Substitutions in a minibinder against transthyretin-like protein 46

The target is transthyretin-like protein 46 from Rhabditida.

Target sequence: MILTYAAMFLAFIVNANGFRLQGVGVQGRLLCGDKALRNTKVKIYDVDRNPGDSDDLLDEGYTDANGEFRLDGTTRELTDIEPILKIFHDCNNGIRPCQKRVIFDVPKKYIHHGTVNEWFDVGELNMEMTFRNEERDCNV

Starting binder: MSLYEEVKKLIFELVLKYEKNMSEEEIKVFLEAMKEMDEETLEELLKKLKKLKKPIIKDKYQYEALYNAFKTRNFDLVIVLIEQFQ

All structures and binding outcomes here were computed rather than measured.

The first mutant combined p.Asp59Glu, p.Tyr61Trp, p.Ala65Val and p.Asp76Ser. Binder Asp59 had hydrogen-bonded to target Thr130, Tyr61 had lain against target Asn126, Glu128 and Met129, Ala65 had grazed that methionine, and Asp76 had bonded to target Lys109 and Tyr110. Predicted affinity decreased sharply from the starting design, and no reliable pose emerged. Disturbing several polar contacts together was a plausible cause.

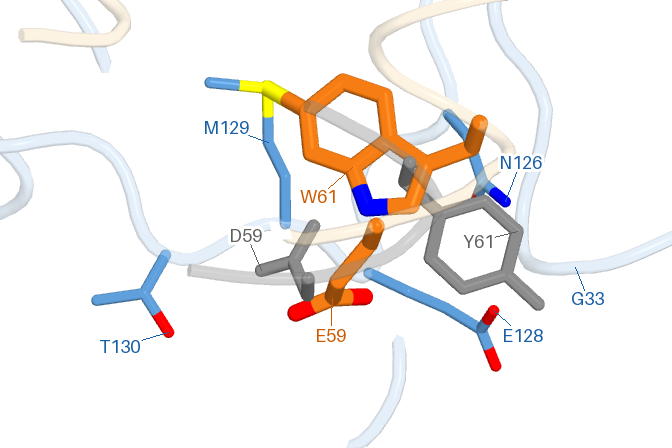
p.Tyr61Trp and p.Asp59Glu near target Asn126, Glu128, Met129 and Thr130, with old side chains gray, new ones orange and target residues blue. Throughout, dashed lines are the polar contacts of just the one model drawn; the text counts only contacts that most of the models share.

The second mutant carried p.Leu77Glu, p.Leu81Ser, p.Gln84Val and p.Gln86Trp. Leu77 had rested on target Val122, Leu81 had brushed target Phe104, Leu125 and Met129, and Gln84 and Gln86 had met target Phe131 and Arg132, respectively. It was far less likely to bind, by the model, which could not place it confidently. Polar replacements for the leucines probably suited this greasy surface poorly.

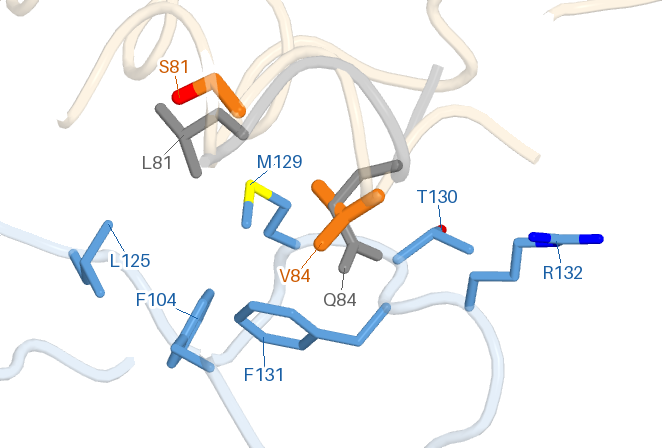
p.Gln84Val and p.Leu81Ser laid onto the earlier pose, near target Phe104, Leu125, Phe131 and Arg132.

Next came p.Asp59His and p.Asn74His, at loop residues that had hydrogen-bonded to target Thr130 and the backbone of target Asp121, respectively. The pair was predicted to impair binding severely. No dependable pose was found, perhaps because the bulkier rings could not reproduce those bonds.

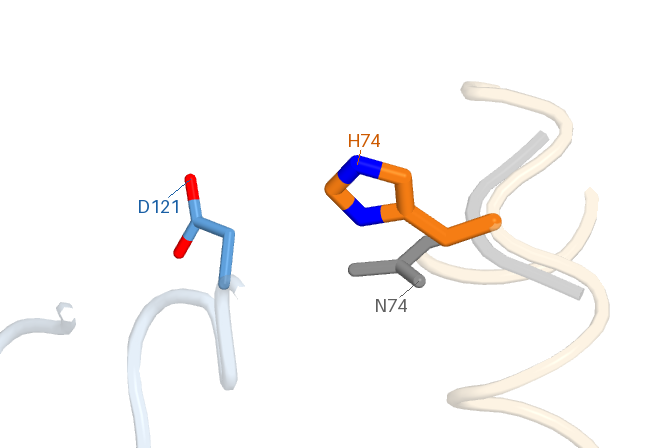
p.Asn74His beside target Asp121.

The substitution p.Gln84Phe was tested alone. The glutamine, in the binder's fifth helix, had touched target Phe131 and hydrogen-bonded to the backbone of target Arg132. Predicted affinity decreased. The ring packed against target Val102, Phe104 and Phe131, but the hydrogen bond disappeared, and the extra packing apparently did not compensate.

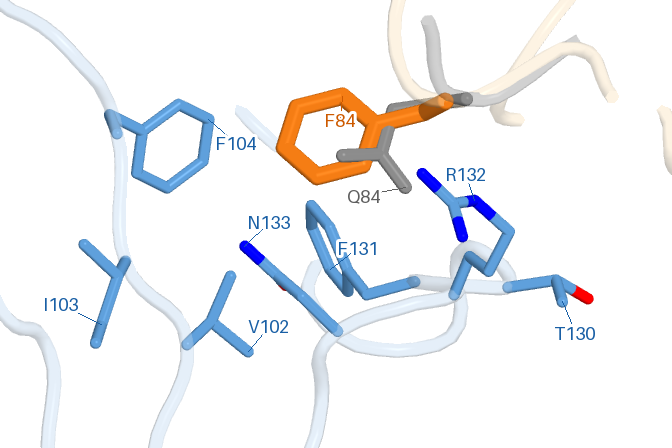
p.Gln84Phe among target Val102, Phe104, Phe131 and Arg132.

Another mutant joined p.Asp59Lys, p.Tyr61Phe, p.Val80Ala and p.Leu81His. Asp59 and Tyr61 had hydrogen-bonded to target Thr130 and Glu128, Val80 had sat against target Phe104, Pro107 and Phe120, and Leu81 had skimmed target Phe104, Leu125 and Met129. By the model, it was much less likely to bind, and its placement was uncertain. Reversing a charge, removing a hydroxyl and weakening the hydrophobic face could each have contributed.

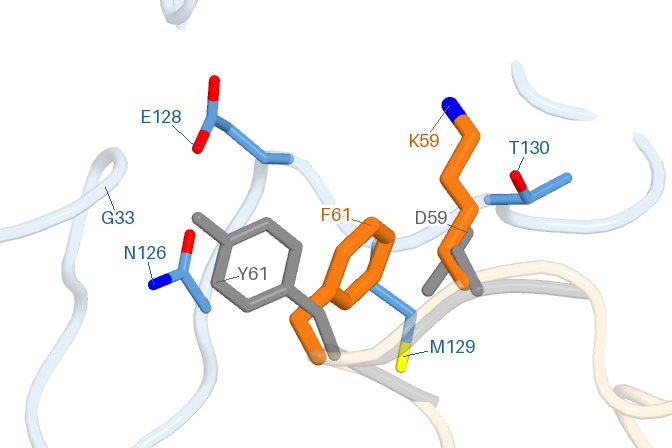
p.Tyr61Phe and p.Asp59Lys laid onto the earlier pose, near target Asn126, Glu128, Met129 and Thr130.

The sixth mutant combined p.Leu16Gly, p.Thr41Asp, p.Glu83Asp and p.Gln84Phe. Leu16 and Thr41 had made no lasting target contact, Glu83 had grazed target Arg132, and Gln84 had contacted target Phe131 and Arg132. This set was predicted to improve binding and became the best design so far. Phe84 packed on target Phe104 and Phe131, while the backbone of Asp83 hydrogen-bonded to target Arg132, although its carboxylate approached the similarly charged target Asp105. That bond may have replaced the one glutamine supplied. Since p.Gln84Phe had fared poorly alone, its companions evidently mattered, but none was isolated.

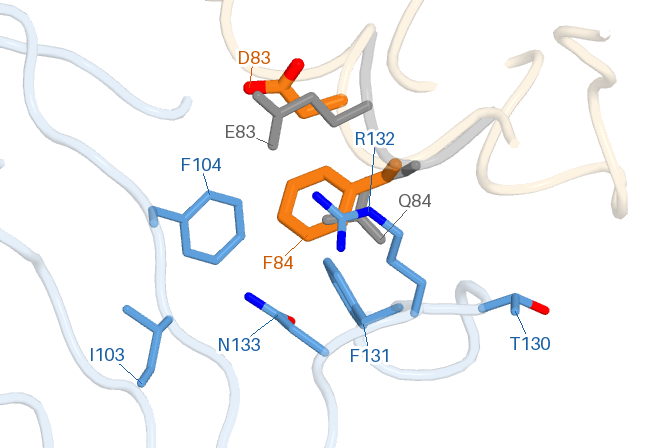
p.Gln84Phe and p.Glu83Asp near target Phe104, Phe131 and Arg132.

On that background came p.Ile57Leu and p.Phe84Leu. Ile57 had lacked a stable target contact, and Phe84 had leaned on target Phe104 and Phe131. Predicted affinity increased, and both were carried forward. Leu84 kept the packing and added a backbone-to-backbone hydrogen bond with target Arg132. Leu57 stayed off the target, but neighboring Lys58 regained a contact with target Thr130. The smaller leucine may have let the helix sit closer, though the loop change could also have helped.

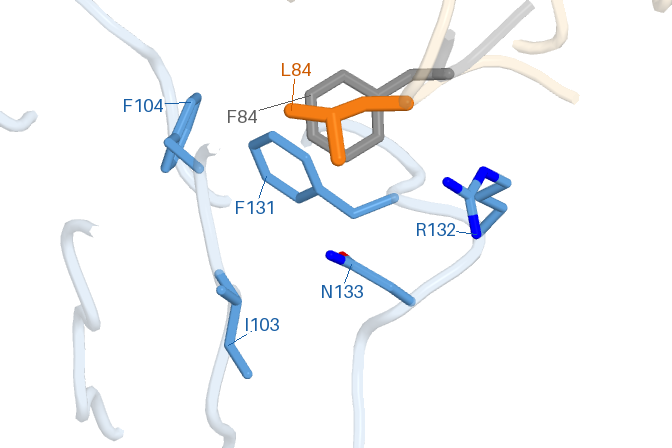
p.Phe84Leu beside target Phe104, Phe131 and Arg132.

The next mutant paired p.Asp76Glu with p.Leu77Met. Asp76 had touched target Pro107, formed a salt bridge with target Lys109 and hydrogen-bonded to target Tyr110, while Leu77 had contacted target Val122. The model made it less likely to bind than the best design so far. Glu76 kept the salt bridge but lost the hydrogen bond, and Met77 extended its contacts to target Phe104, Phe120 and Leu125. Preserving charge apparently did not preserve geometry, although the methionine may have shared responsibility.

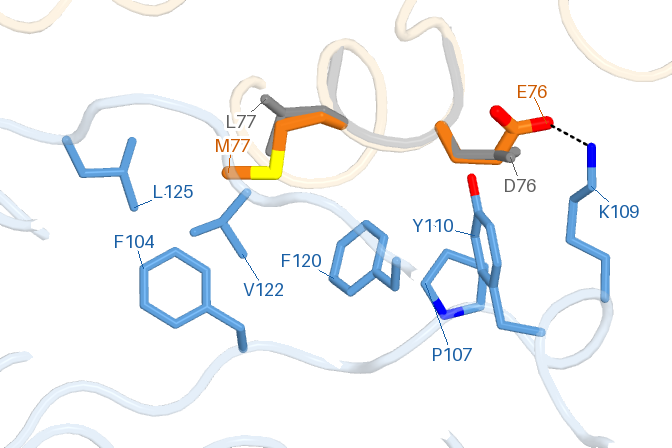
p.Asp76Glu and p.Leu77Met near target Phe104, Lys109, Tyr110, Phe120 and Val122.

With p.Val80Trp, only the valine facing target Phe104, Pro107 and Phe120 was changed. Predicted affinity fell steeply. The tryptophan reached target Val122 and Leu125 and hydrogen-bonded to the backbone of target Asp105, but left Pro107. Elsewhere, binder Ala65 lost its packing on target Met129, and Leu84 on target Phe131. The large ring probably gained its own contacts by pushing the rest of the binder out of position.

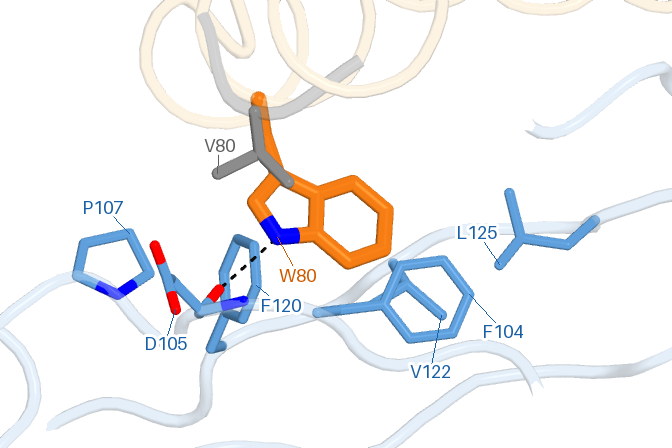
p.Val80Trp among target Phe104, Asp105, Pro107, Phe120, Val122 and Leu125.

The tenth mutant contained p.Asn74His and p.Val80Ser. Asn74 had bonded to the backbone of target Asp121, and Val80 had covered target Phe104, Pro107 and Phe120. A large decrease in predicted affinity followed. His74 touched Asp121 without the hydrogen bond, and Ser80 only skimmed target Phe104, Asp105 and Phe120. Serine was likely too small and polar for this patch, and the missing bond may have added to the cost.

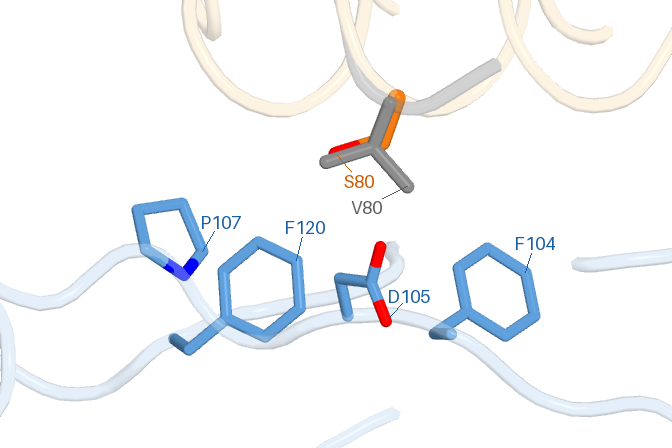
p.Val80Ser near target Phe104, Asp105, Pro107 and Phe120.

Then p.Lys28Ile, p.Asp59Asn, p.Val80Ile and p.Leu84Gln were made together. Lys28 had no persistent target contact, Asp59 had engaged target Met129 and Thr130, Val80 had occupied the patch around target Phe120, and Leu84 had packed on target Phe104 and Phe131. They were predicted to impair binding greatly. Ile28 stayed clear, and Ile80 kept valine's partners. Asn59 abandoned Thr130 for the backbone of target Glu128, while Gln84 traded Phe104 packing for a bond to the backbone of target Ile103. Those exchanges probably outweighed any relief from binder Asp83 no longer sitting near target Asp105.

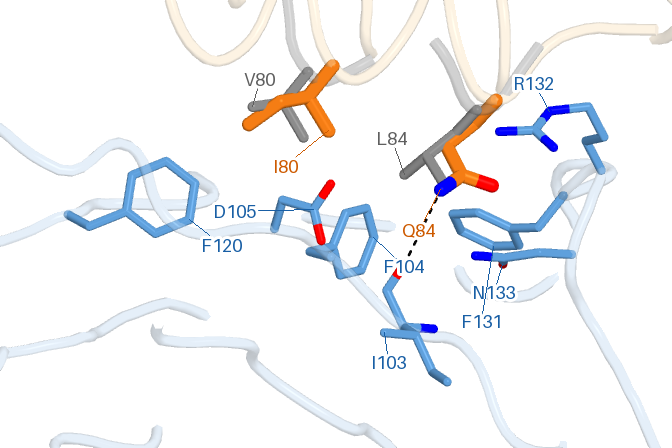
p.Leu84Gln and p.Val80Ile near target Ile103, Phe104, Phe120, Phe131 and Arg132.

The twelfth mutant brought together p.Lys58Tyr, p.Asp59Glu, p.Asn74Leu and p.Leu77Phe. Lys58 and Asp59 had contacted target Thr130, Asn74 target Asp121, and Leu77 target Val122. The result was far less likely to bind, by the model. The binder shifted, none of the new residues held a consistent contact, and packing by binder Ala65 and Gln86 also vanished. Losing hydrogen bonds from separate loops may have left the original pose unsupported.

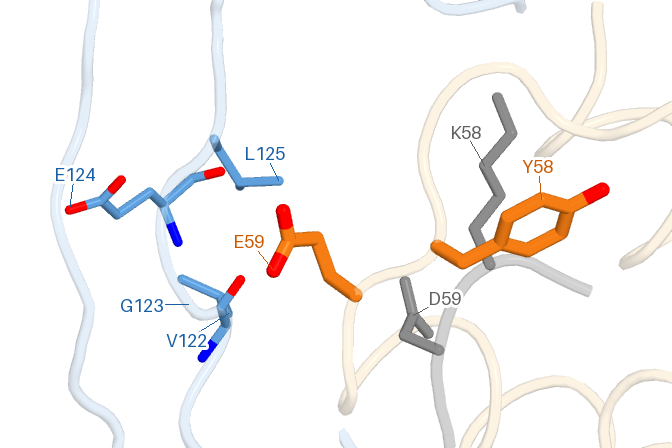
p.Asp59Glu and p.Lys58Tyr, with the old binder laid onto the new pose, near target Val122, Gly123, Glu124 and Leu125.

In p.Leu81Val with p.Gln86His, the outgoing leucine had lightly touched target Leu125, and the terminal glutamine had rested on target Arg132. Predicted affinity decreased. Val81 made no regular contact, and His86 only brushed the arginine. Binder Phe85 gained packing on target Met129, but Val80 lost target Phe104. Leu81 may therefore have helped position its neighbors despite touching little itself.

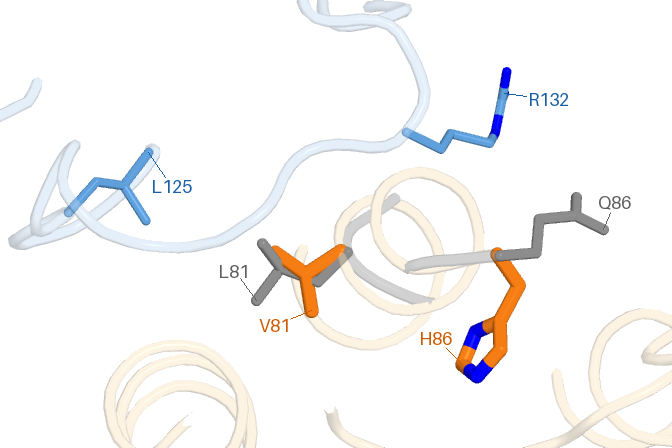
p.Gln86His and p.Leu81Val near target Leu125 and Arg132.

Another set comprised p.Asp59Gly, p.Gln62Arg, p.Asp76Asn and p.Leu84Ile. Asp59 and Gln62 had both engaged target Met129 and Thr130, Asp76 had bonded to target Lys109 and Tyr110, and Leu84 had met target Phe104, Phe131 and Arg132. The set was predicted to impair binding drastically, and gave no trustworthy pose. Removing both carboxylates and altering Gln62 plausibly undid much of the polar network, so little could be inferred about isoleucine.

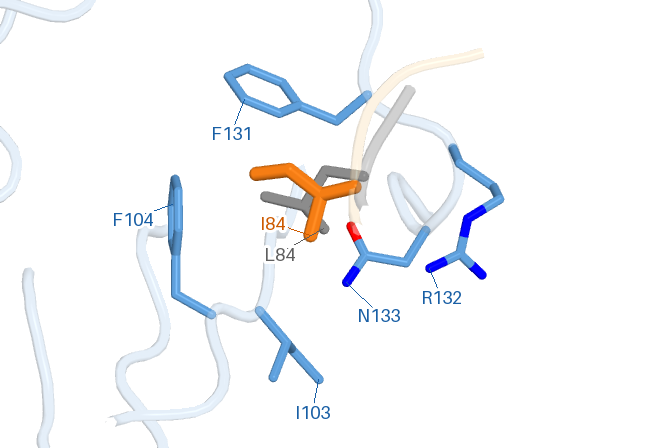
p.Leu84Ile near target Phe104, Phe131 and Arg132.

The single substitution p.Ala33Gly changed a residue in the binder's second helix that had no sustained target contact. This mutant was more likely to bind, by the model, and became the best design so far. The glycine made no contact either, and binder Gln86 lost its packing on target Arg132. The contacts did not explain the gain.

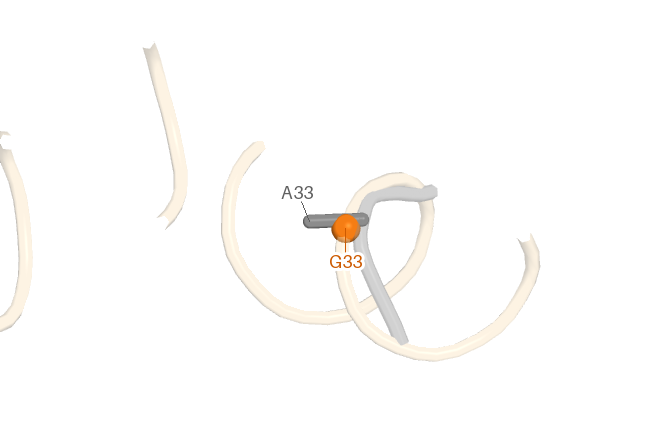
p.Ala33Gly in the binder, with no target residue close enough to be drawn.

That design then received p.Val15Ile and p.Leu77Met. Val15 had no lasting contact with the target, whereas Leu77 had sat on target Val122. Predicted affinity went down. Ile15 remained uninvolved, and Met77 again spread across target Phe104, Phe120, Val122 and Leu125. Both mutants containing Met77 had fared worse despite its wider reach, suggesting a cost from its flexibility or fit, although it was never tested alone.

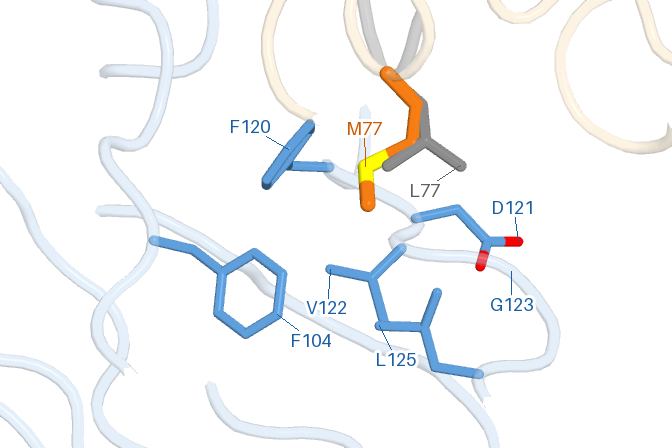
p.Leu77Met among target Phe104, Phe120, Val122 and Leu125.

The seventeenth mutant paired p.Tyr61Arg with p.Gln86His. Tyr61 had packed on target Asn126, Glu128 and Met129 and hydrogen-bonded to the glutamate, while Gln86 had only grazed target Arg132. Predicted affinity was essentially unchanged, and neither substitution was kept. Arg61 retained the packing and formed a salt bridge with Glu128, and His86 remained marginal. Arginine's long chain and charged tip apparently stood in for the ring and hydroxyl.

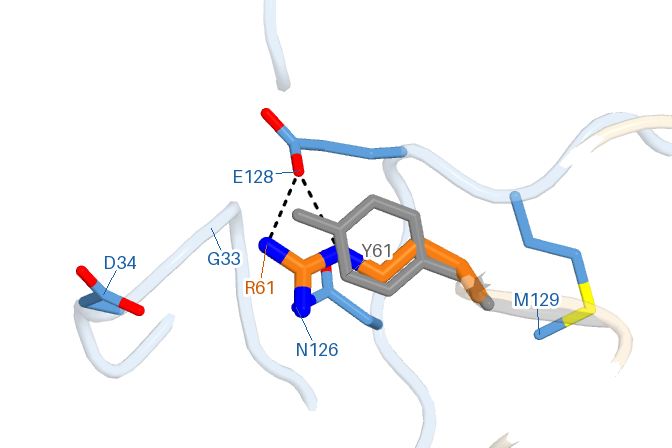
p.Tyr61Arg beside target Asn126, Glu128 and Met129.

The best design overall was the one obtained with p.Ala33Gly. Relative to the start, it carried p.Leu16Gly, p.Ala33Gly, p.Thr41Asp, p.Ile57Leu, p.Glu83Asp and p.Gln84Leu. It was far more likely to bind, by the model, and had a confidently predicted interface in which binder Asp83 also formed a salt bridge with target Arg132.

Final binder: MSLYEEVKKLIFELVGKYEKNMSEEEIKVFLEGMKEMDEEDLEELLKKLKKLKKPILKDKYQYEALYNAFKTRNFDLVIVLIDLFQ

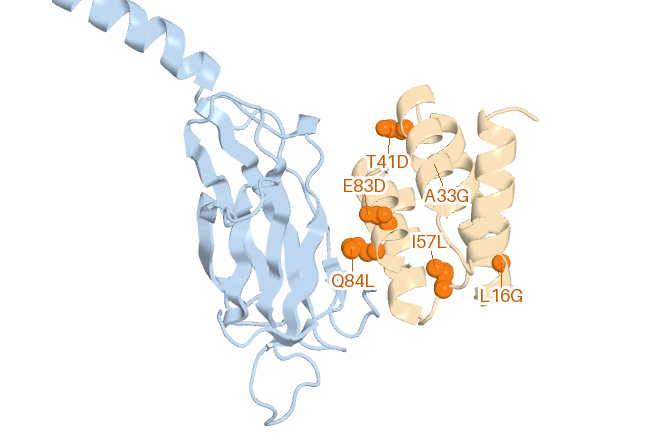
The whole final complex, with the target pale blue, the binder pale orange and side chains that differ from the start as orange spheres.

For this target, the predictions favored medium-sized aliphatic residues along the binder's fifth helix: Leu77 on target Val122, Val80 on target Pro107 and Phe120, and Leu84 on target Phe104 and Phe131, with Leu81 possibly supporting them. They also favored backbone hydrogen bonds from binder positions 83 and 84 to target Arg132.

Around that core, the predictions favored keeping precisely placed polar groups: binder Asp59 and Gln62 for target Thr130, Asn74 for the backbone of target Asp121, and Asp76 for target Lys109 and Tyr110. Every mutant that altered one of these fared worse, though always with other substitutions present. Binder position 61 appeared to accept tyrosine or arginine, both able to pack while bonding to target Glu128.

The clearest thing to avoid was tryptophan at binder position 80. Small residues there, polar replacements for the helix's leucines and methionine at 77 also looked unfavorable, on weaker evidence. Extra contacts were not enough to raise predicted affinity when they came at the expense of existing packing or hydrogen bonds.